The nanobody covered a largely helical surface of its target, a DUF3795 domain-containing protein, where aromatic side chains and a proline lay beside charged and polar residues. All structures and binding effects described here were inferred by computation, and none was observed experimentally.

Target sequence: MKKLISACGIDCSKCEAYIATINDDNDLRQKVAVEWSKRYQHQMSHAEINCNACQSEGIKFSWCAKCPIRACATAKGYRTCAECSDLPCDTNKFLYEVAPEALANLKELM

Starting nanobody: QVQLQESGGGLVQAGGSLRLSCAASGSSIEDEPMGWYRQAPGKQREFVAISYAGPLFYAGSVKGRFTISRDNAKNTVYLQMNSLEPEDTAVYYCNVFLDNELYWGQGTQVTVSA

Folding the sequences together gives this model.
Amino acid sequence: MKKLISACGIDCSKCEAYIATINDDNDLRQKVAVEWSKRYQHQMSHAEINCNACQSEGIKFSWCAKCPIRACATAKGYRTCAECSDLPCDTNKFLYEVAPEALANLKELM
Amino acid sequence: QVQLQESGGGLVQAGGSLRLSCAASGSSIEDEPMGWYRQAPGKQREFVAISYAGPLFYAGSVKGRFTISRDNAKNTVYLQMNSLEPEDTAVYYCNVFLDNELYWGQGTQVTVSA
């Protein structure tokens, strides 16, 4: 599957919410809703698990819709944070501690 | 324009607990991305806990010991810190992402003695 690198470096092609959306897979949506509700201590239903990926048009999962990293990159005219001379910064540094592969993905772009 | 004020810091012995508060005024922070960061002397500011309205993220060094929560009716975010260690000593800051800008509080000192 072709990589879909988000503004922050996450590969959306590997995200189960994205996969469930493009395949219209309600069983996977239910699995994700249960898993993410427990992991993030926030009750959500399968109907909320919709995401067309960070850099595409269309619906995004709630945290992606309000994502400060995407908002910052967009405001500066960047497709990803790989274009920013301040990488990593206070806005995105937390992600590279919890998901270091995201930074590796950005480095592959430059 | 939103203003953030942290409180609840202080001196505590190792193994103890503290609860930090971050009260917002000037704008609602309901469901806005917020976080707690800390900076020890001579070190770069580091992430502690982040809340994206639902999803929560914790630094590995605090996972299982610290809990971020919020009370939208009070326009306030909390950080419950349990099993404190001397390495948790730092100035703790909260922030909120609002209208494409990050706003920071002035910080509250937490000191954990052996």
């Amino acid at each position: 599957m072709k990589k879909l690198i988000s503004a922050c470096g996450i590969d959306c092609s590997k995200c189960e919410a994205y996969i469930a959306t493009i395949n219209d897979d309600n069983d996977l949506r239910q699995k994700v809703a249960v898993e993410w509700s427990k992991r993030y201590q926030h009750q959500m239903s399968h109907a909320e698990i919709n995401c067309n990926a960070c850099q595409s048009e269309g619906i995004k999962f709630s945290w992606c819709a309000k994502c400060p990293i995407r908002a910052c990159a967009t405001a500066k005219g960047y497709r990803t944070c790989a274009e920013c001379s301040d990488l990593p910064c206070d806005t995105n540094k937390f992600l590279y501690e919890v998901a270091p592969e995201a930074l590796a993905n950005l480095k592959e772009l430059m | 324009q939103v203003q953030l004020q942290e409180s609840g810091g202080g001196l505590v012995q190792a193994g103890g607990s503290l609860r930090l508060s971050c009260a917002a005024s000037g704008s609602s922070i309901e469901d806005e991305p917020m976080g707690w960061y800390r900076q020890a002397p001579g070190k770069q500011r580091e992430f502690v806990a982040i809340s994206y309205a639902g999803p929560l993220f914790y630094a590995g060094s605090v996972k299982g010991r610290f809990t971020i929560s919020r009370d939208n009716a009070k326009n306030t975010v909390y950080l419950q810190m349990n099993s404190l260690e001397p390495e948790d000593t730092a100035v703790y800051y909260c922030n909120v992402f609002l209208d494409n800008e990050l706003y920071w509080g002035q910080g509250t000192q937490v000191t954990v003695s052996a």

Residues are numbered sequentially along each chain, not by an antibody scheme. At the start, binder Phe47, Ile50, Tyr52 and Phe57 gathered around target Phe94, while binder Pro33, Tyr52 and Phe97 met target Pro68. Framework Arg45 formed a salt bridge with target Asp90. Each candidate was made from the running best, initially this design, and compared with it.

## Candidate 1: position 100

Aspartate went in place of CDR3 Asn100, which had only grazed target Ala71. The replacement was computed to be neutral and was not kept. Aspartate grazed the same residue, probably too peripherally for its charge to matter.

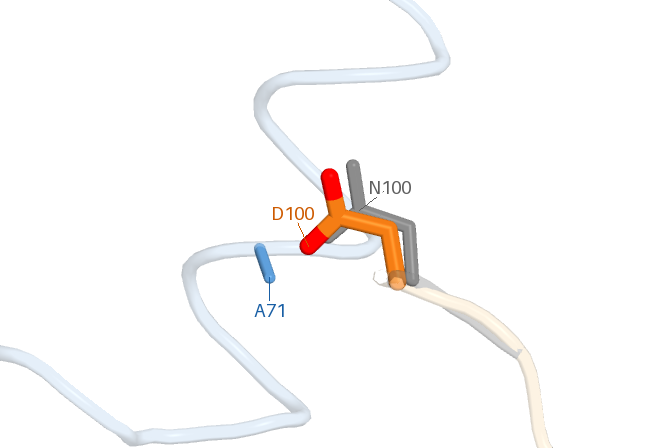
Aspartate in place of Asn100 near target Ala71, with the old side chain gray, the new one orange and the target's residues blue. Throughout, dashed lines are the polar contacts of just the one model drawn; the discussion ignores those that don't recur across predictions.

## Candidate 2: position 55

Glutamine was tried in place of CDR2 Pro55, which had rested against target Tyr40 and Trp63. This was expected to reduce affinity, so proline stayed. Glutamine could not be placed reliably, and a flexible polar chain may have suited that aromatic surface less than a compact ring.

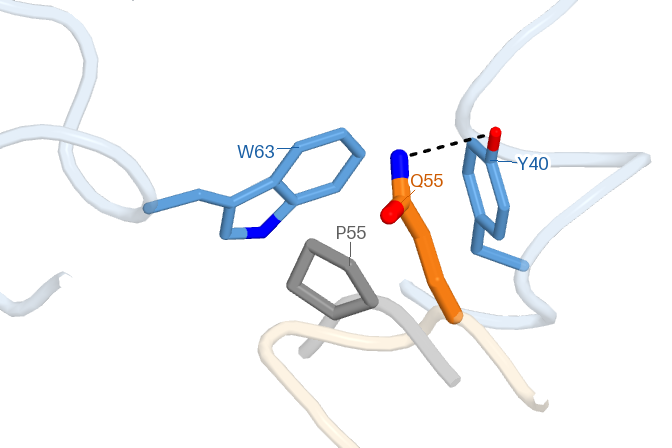
Glutamine in place of Pro55, with target Tyr40 and Trp63.

## Candidate 3: position 31

This candidate had asparagine in place of Asp31, a CDR1 residue that had brushed target Lys66. Affinity was expected to stay about the same, and the running best stood. Asparagine kept the faint contact, suggesting that the negative charge had contributed little.

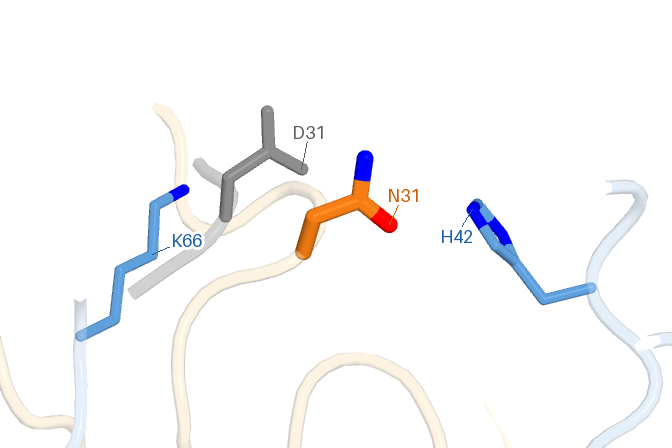
Asparagine in place of Asp31, with target His42 and Lys66.

## Candidate 4: position 30

Aspartate went in place of CDR1 Glu30, which had no persistent contact with the target. The change was computed to be neutral and was left behind. The shorter acid likewise found no steady partner.

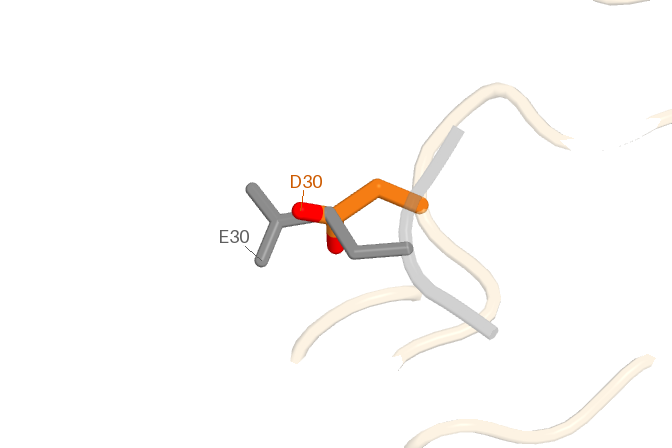
Aspartate in place of Glu30, with no target residue near enough to draw.

## Candidate 5: position 50

Lysine was put in place of CDR2 Ile50, which had leaned on target Phe94. The replacement was computed to be unfavorable and was dropped. Lysine's position was uncertain, but burying a charge in a hydrophobic cluster was a plausible cost.

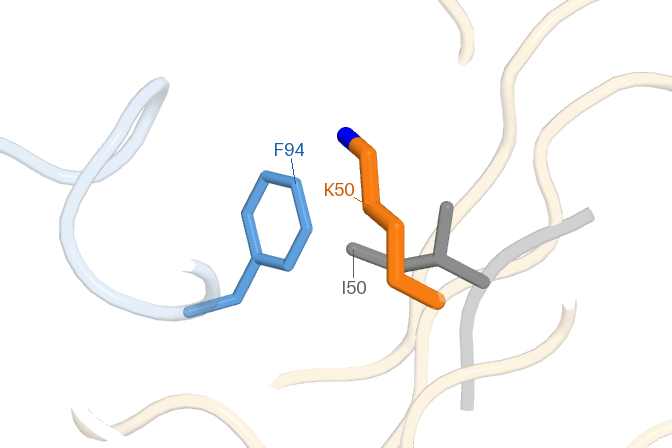
Lysine in place of Ile50, with target Phe94.

## Candidate 6: position 100

Glutamine in place of Asn100 lengthened the CDR3 amide that had just reached target Ala71. No real change in affinity was expected, and asparagine remained. Glutamine held no lasting contact, so the original touch seemed dispensable.

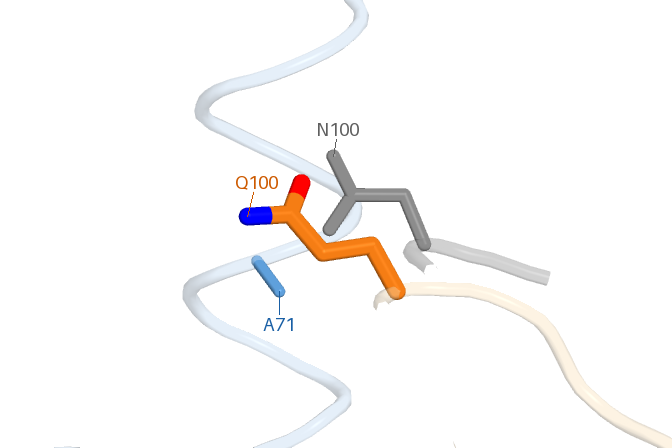
Glutamine in place of Asn100, with target Ala71.

## Candidate 7: position 52

Phenylalanine went in place of CDR2 Tyr52, whose ring had lain against target Pro68 and Phe94. This was computed to be neutral and was not adopted. Phenylalanine preserved both contacts, implying that the hydroxyl had added little.

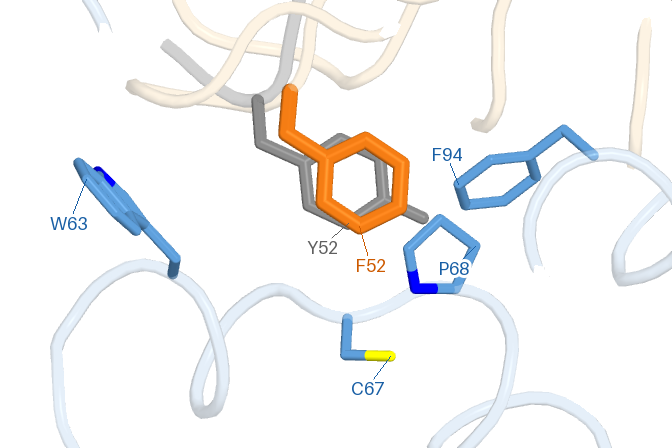
Phenylalanine in place of Tyr52, with target Trp63, Cys67, Pro68 and Phe94.

## Candidate 8: positions 52 and 97

Leucine in place of Tyr52 came with asparagine in place of CDR3 Phe97. The tyrosine had contacted target Pro68 and Phe94, and the phenylalanine target Pro68 and Ala71. The pair was expected to leave affinity roughly unchanged and was not kept.

Leucine only skimmed target Pro68 and Phe94, and asparagine target Pro68 and Thr91. However, binder Leu56 now met target Gln41, and binder Asn100 settled against target Ala71. These gains may have offset the loss of the rings.

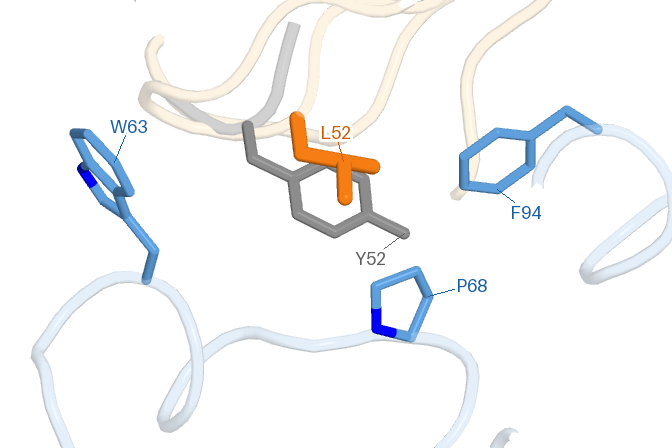
Leucine in place of Tyr52, with target Trp63, Pro68 and Phe94.

## Candidate 9: position 53

Phenylalanine was tried in place of CDR2 Ala53, which had made no stable contact with the target. The replacement was expected to enhance affinity, and this candidate became the running best. The ring lay against target Trp63, Lys66, Cys67 and Pro68, probably burying surface beyond the reach of alanine's methyl group.

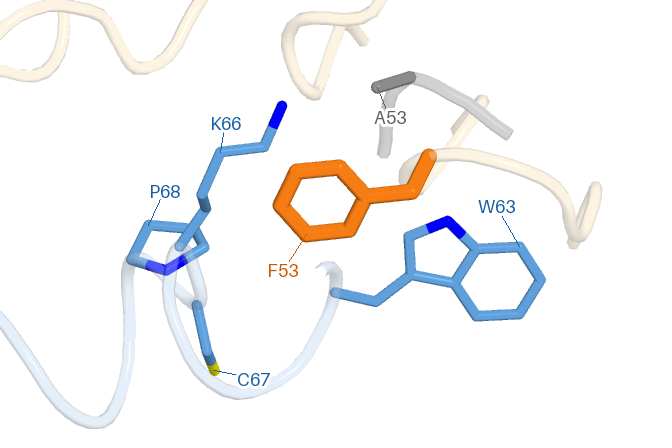
Phenylalanine in place of Ala53, with target Trp63, Lys66, Cys67 and Pro68.

## Candidate 10: positions 55 and 97

Tyrosine went in place of Pro55, and leucine in place of Phe97. In the running best, the proline had touched target Tyr40 and Trp63, and the phenylalanine target Pro68. The pair was computed to be strongly favorable, and both were carried forward with Phe53.

Tyrosine nestled among target Tyr40, His42, Met44, Phe61 and Trp63 and hydrogen-bonded to target Ser62, while leucine kept the contact with target Pro68. The backbone of binder Gly54 gained a hydrogen bond to target His42, and that of binder Leu56 one to the backbone of target Tyr40. Binder Tyr52 reached target Trp63, although binder Phe53 lost target Trp63 and Lys66, and binder Pro33 lost target Pro68. Filling an aromatic pocket seemed the likeliest explanation, but neither replacement was tested alone.

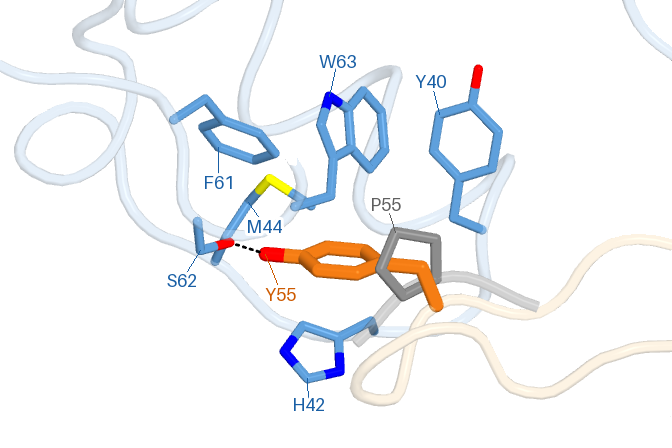
Tyrosine in place of Pro55, the old binder overlaid on the new pose, with target Tyr40, His42, Met44, Phe61, Ser62 and Trp63.

## Candidate 11: position 54

Histidine was put in place of CDR2 Gly54, whose backbone had hydrogen-bonded to target His42. This was expected to reduce affinity sharply and was discarded. No dependable placement emerged for histidine. The loop may have lacked room for a side chain, or needed backbone angles that only glycine adopts easily.

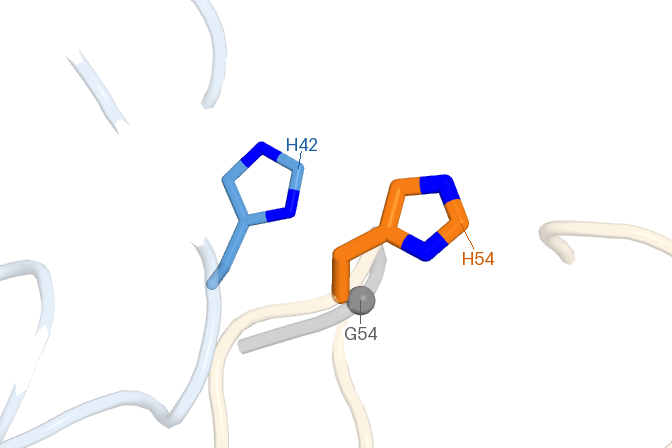
Histidine in place of Gly54, with target His42.

## Candidate 12: position 54

Serine in place of Gly54 altered the same backbone partner of target His42. It was computed to be strongly unfavorable, and glycine stayed. Serine made only glancing contact with target Tyr40, Gln41 and His42, without the hydrogen bond, and binder Phe57 lost target Val98. So large a penalty for so small a side chain suggested a need for glycine itself.

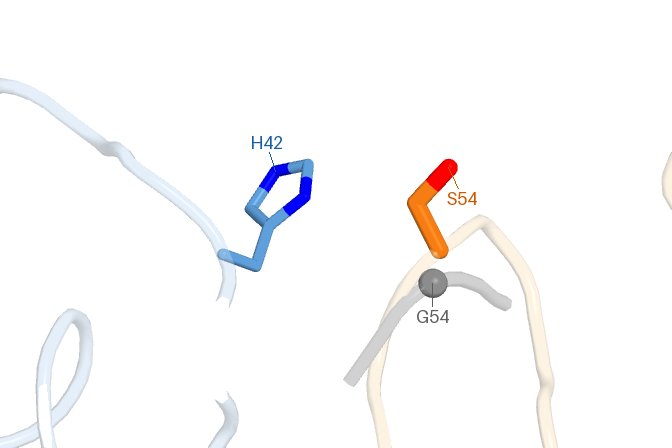
Serine in place of Gly54, with target His42.

## Candidate 13: positions 97 and 100

Glutamine in place of Leu97 was combined with methionine in place of Asn100. The leucine had rested on target Pro68, and the asparagine had brushed target Pro68 and Ala71. Together they were computed to be neutral, and neither was retained.

Glutamine still met target Pro68 and hydrogen-bonded to target Thr91. Methionine lay along target Ala71, Cys72 and Ala75, and binder Phe53 regained target Lys66. The added contacts did not explain the flat result, though ordering flexible side chains may have cancelled their benefit.

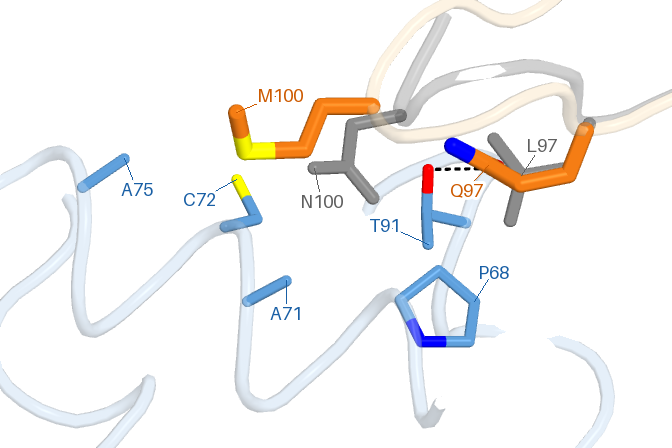
Glutamine in place of Leu97 and methionine in place of Asn100, with target Pro68, Ala71, Cys72, Ala75 and Thr91.

## Candidate 14: position 56

Isoleucine went in place of CDR2 Leu56, which had contacted target Gln41 and shared a backbone hydrogen bond with target Tyr40. Affinity was expected to hold steady, and leucine remained. Both interactions survived, as seemed reasonable for a similar side chain and a bond made through the main chain.

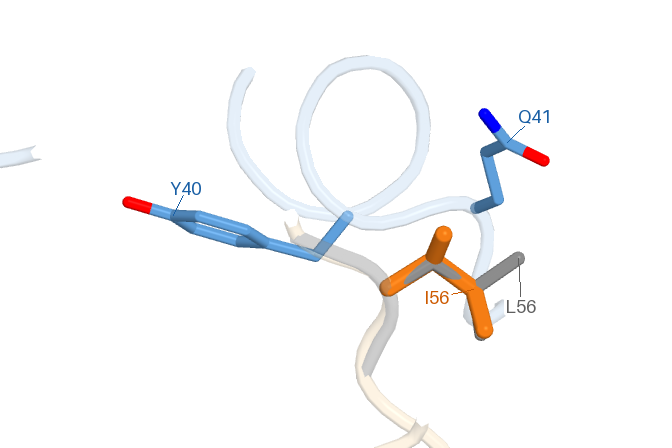
Isoleucine in place of Leu56, with target Tyr40 and Gln41.

## Candidate 15: position 52

Tryptophan was tried in place of Tyr52, which by then touched target Trp63, Pro68 and Phe94. The replacement was computed to make little difference and was not kept.

Tryptophan held those contacts, reached target Ile69 and hydrogen-bonded to the backbone of target Trp63. Binder Phe53 also gained target Trp63, and binder Asn100 target Pro68. Why this brought no predicted benefit was unclear from the contacts.

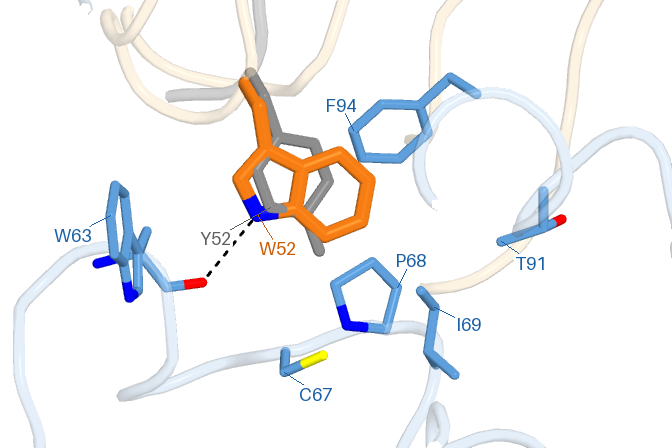
Tryptophan in place of Tyr52, with target Trp63, Cys67, Pro68, Ile69, Thr91 and Phe94.

## Candidate 16: positions 55 and 56

Valine in place of Tyr55 came with phenylalanine in place of Leu56. The tyrosine had occupied the aromatic pocket and bonded to target Ser62, while the leucine had engaged target Tyr40 and Gln41. The pair was expected to reduce affinity greatly and was rejected.

Valine reached only target Tyr40 and Trp63, and phenylalanine kept no consistent contact, even through its backbone. Binder Tyr52 lost target Trp63, and binder Phe57 lost target Tyr40 and Trp63. CDR2 appeared to have loosened broadly, though the effects of the two replacements could not be separated.

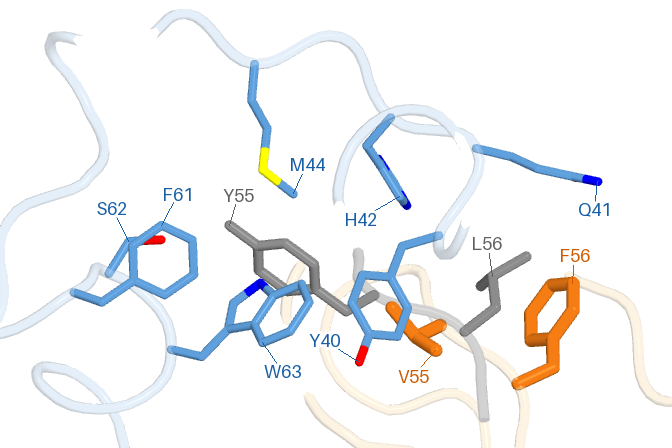
Valine in place of Tyr55 and phenylalanine in place of Leu56, with target Tyr40, Gln41, His42, Met44, Phe61, Ser62 and Trp63.

## Candidate 17: position 97

Arginine went in place of Leu97, which had sat against target Pro68. This was computed to be highly unfavorable, leaving the running best unchanged. Arginine contacted target Pro68 and Thr91 and hydrogen-bonded to the latter, so contacts alone did not account for the loss. Its length, or partial burial of its charge, may have been responsible.

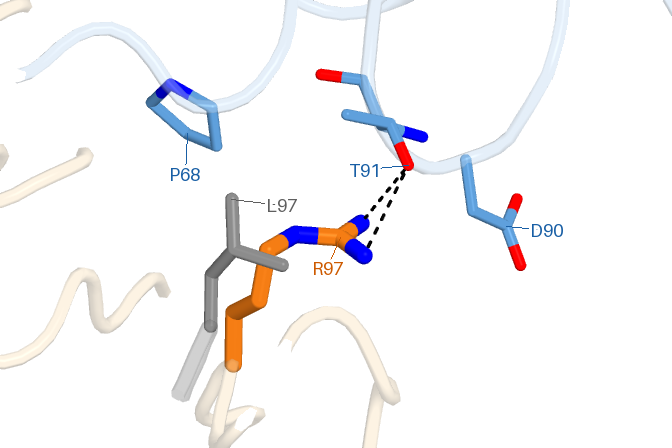
Arginine in place of Leu97, with target Pro68, Asp90 and Thr91.

## Candidate 18: position 97

Histidine was put in place of Leu97, the neighbor of target Pro68. It was expected to enhance affinity and joined the running best.

Histidine lay against target Pro68 and Thr91 and hydrogen-bonded to the threonine, while binder Phe53 gained contact with target Trp63, Lys66 and Cys67. Glutamine and arginine had also bonded to that threonine, so the bond alone was an unlikely cause. A compact, mostly uncharged ring may have supplied it at lower cost.

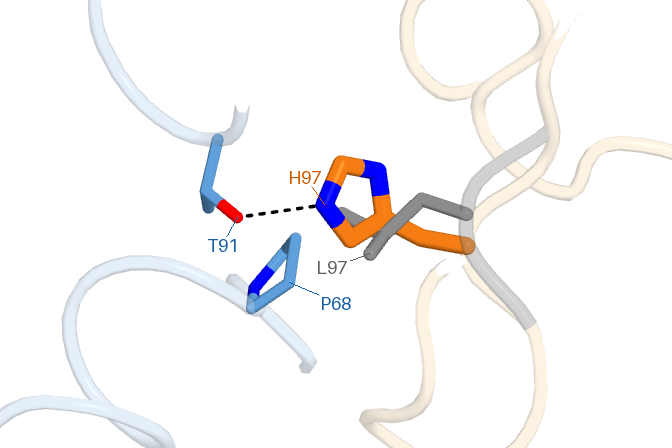
Histidine in place of Leu97, with target Pro68 and Thr91.

## The resulting design

Candidate 18 was the best overall, with predicted binding far better than at the start. It carried phenylalanine in place of Ala53, tyrosine in place of Pro55 and histidine in place of Phe97, and its interface was modelled with confidence.

Final nanobody: QVQLQESGGGLVQAGGSLRLSCAASGSSIEDEPMGWYRQAPGKQREFVAISYFGYLFYAGSVKGRFTISRDNAKNTVYLQMNSLEPEDTAVYYCNVHLDNELYWGQGTQVTVSA

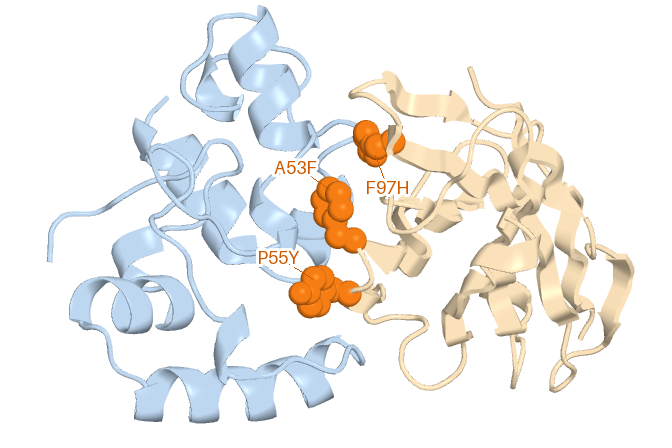
The whole final complex, with the target pale blue, the binder pale orange and the side chains that differ from the start as orange spheres.

## What the predictions favored

The predictions favored an interface led by an aromatic CDR2. Binder Phe53 covered target Trp63 and Lys66 through Pro68, and binder Tyr55 filled the pocket beside target Tyr40 while bonding to target Ser62. Binder Gly54 and Leu56 supplied backbone hydrogen bonds, with isoleucine serving about as well at position 56. Hydrophobic binder Phe47, Ile50 and Phe57 surrounded target Phe94, joined by position 52, which accepted tyrosine, phenylalanine or tryptophan. In CDR3, histidine was preferred at position 97, against target Pro68 and Thr91. Binder Arg45, Leu102 and Trp104 engaged target Asp90 but were never varied.

The predictions argued against a side chain at binder position 54, long positive residues at 50 or 97, glutamine at 55, and valine at 55 combined with phenylalanine at 56. Conservative changes at the peripheral positions 30, 31 and 100 offered little, and extra contacts alone did not ensure higher predicted affinity.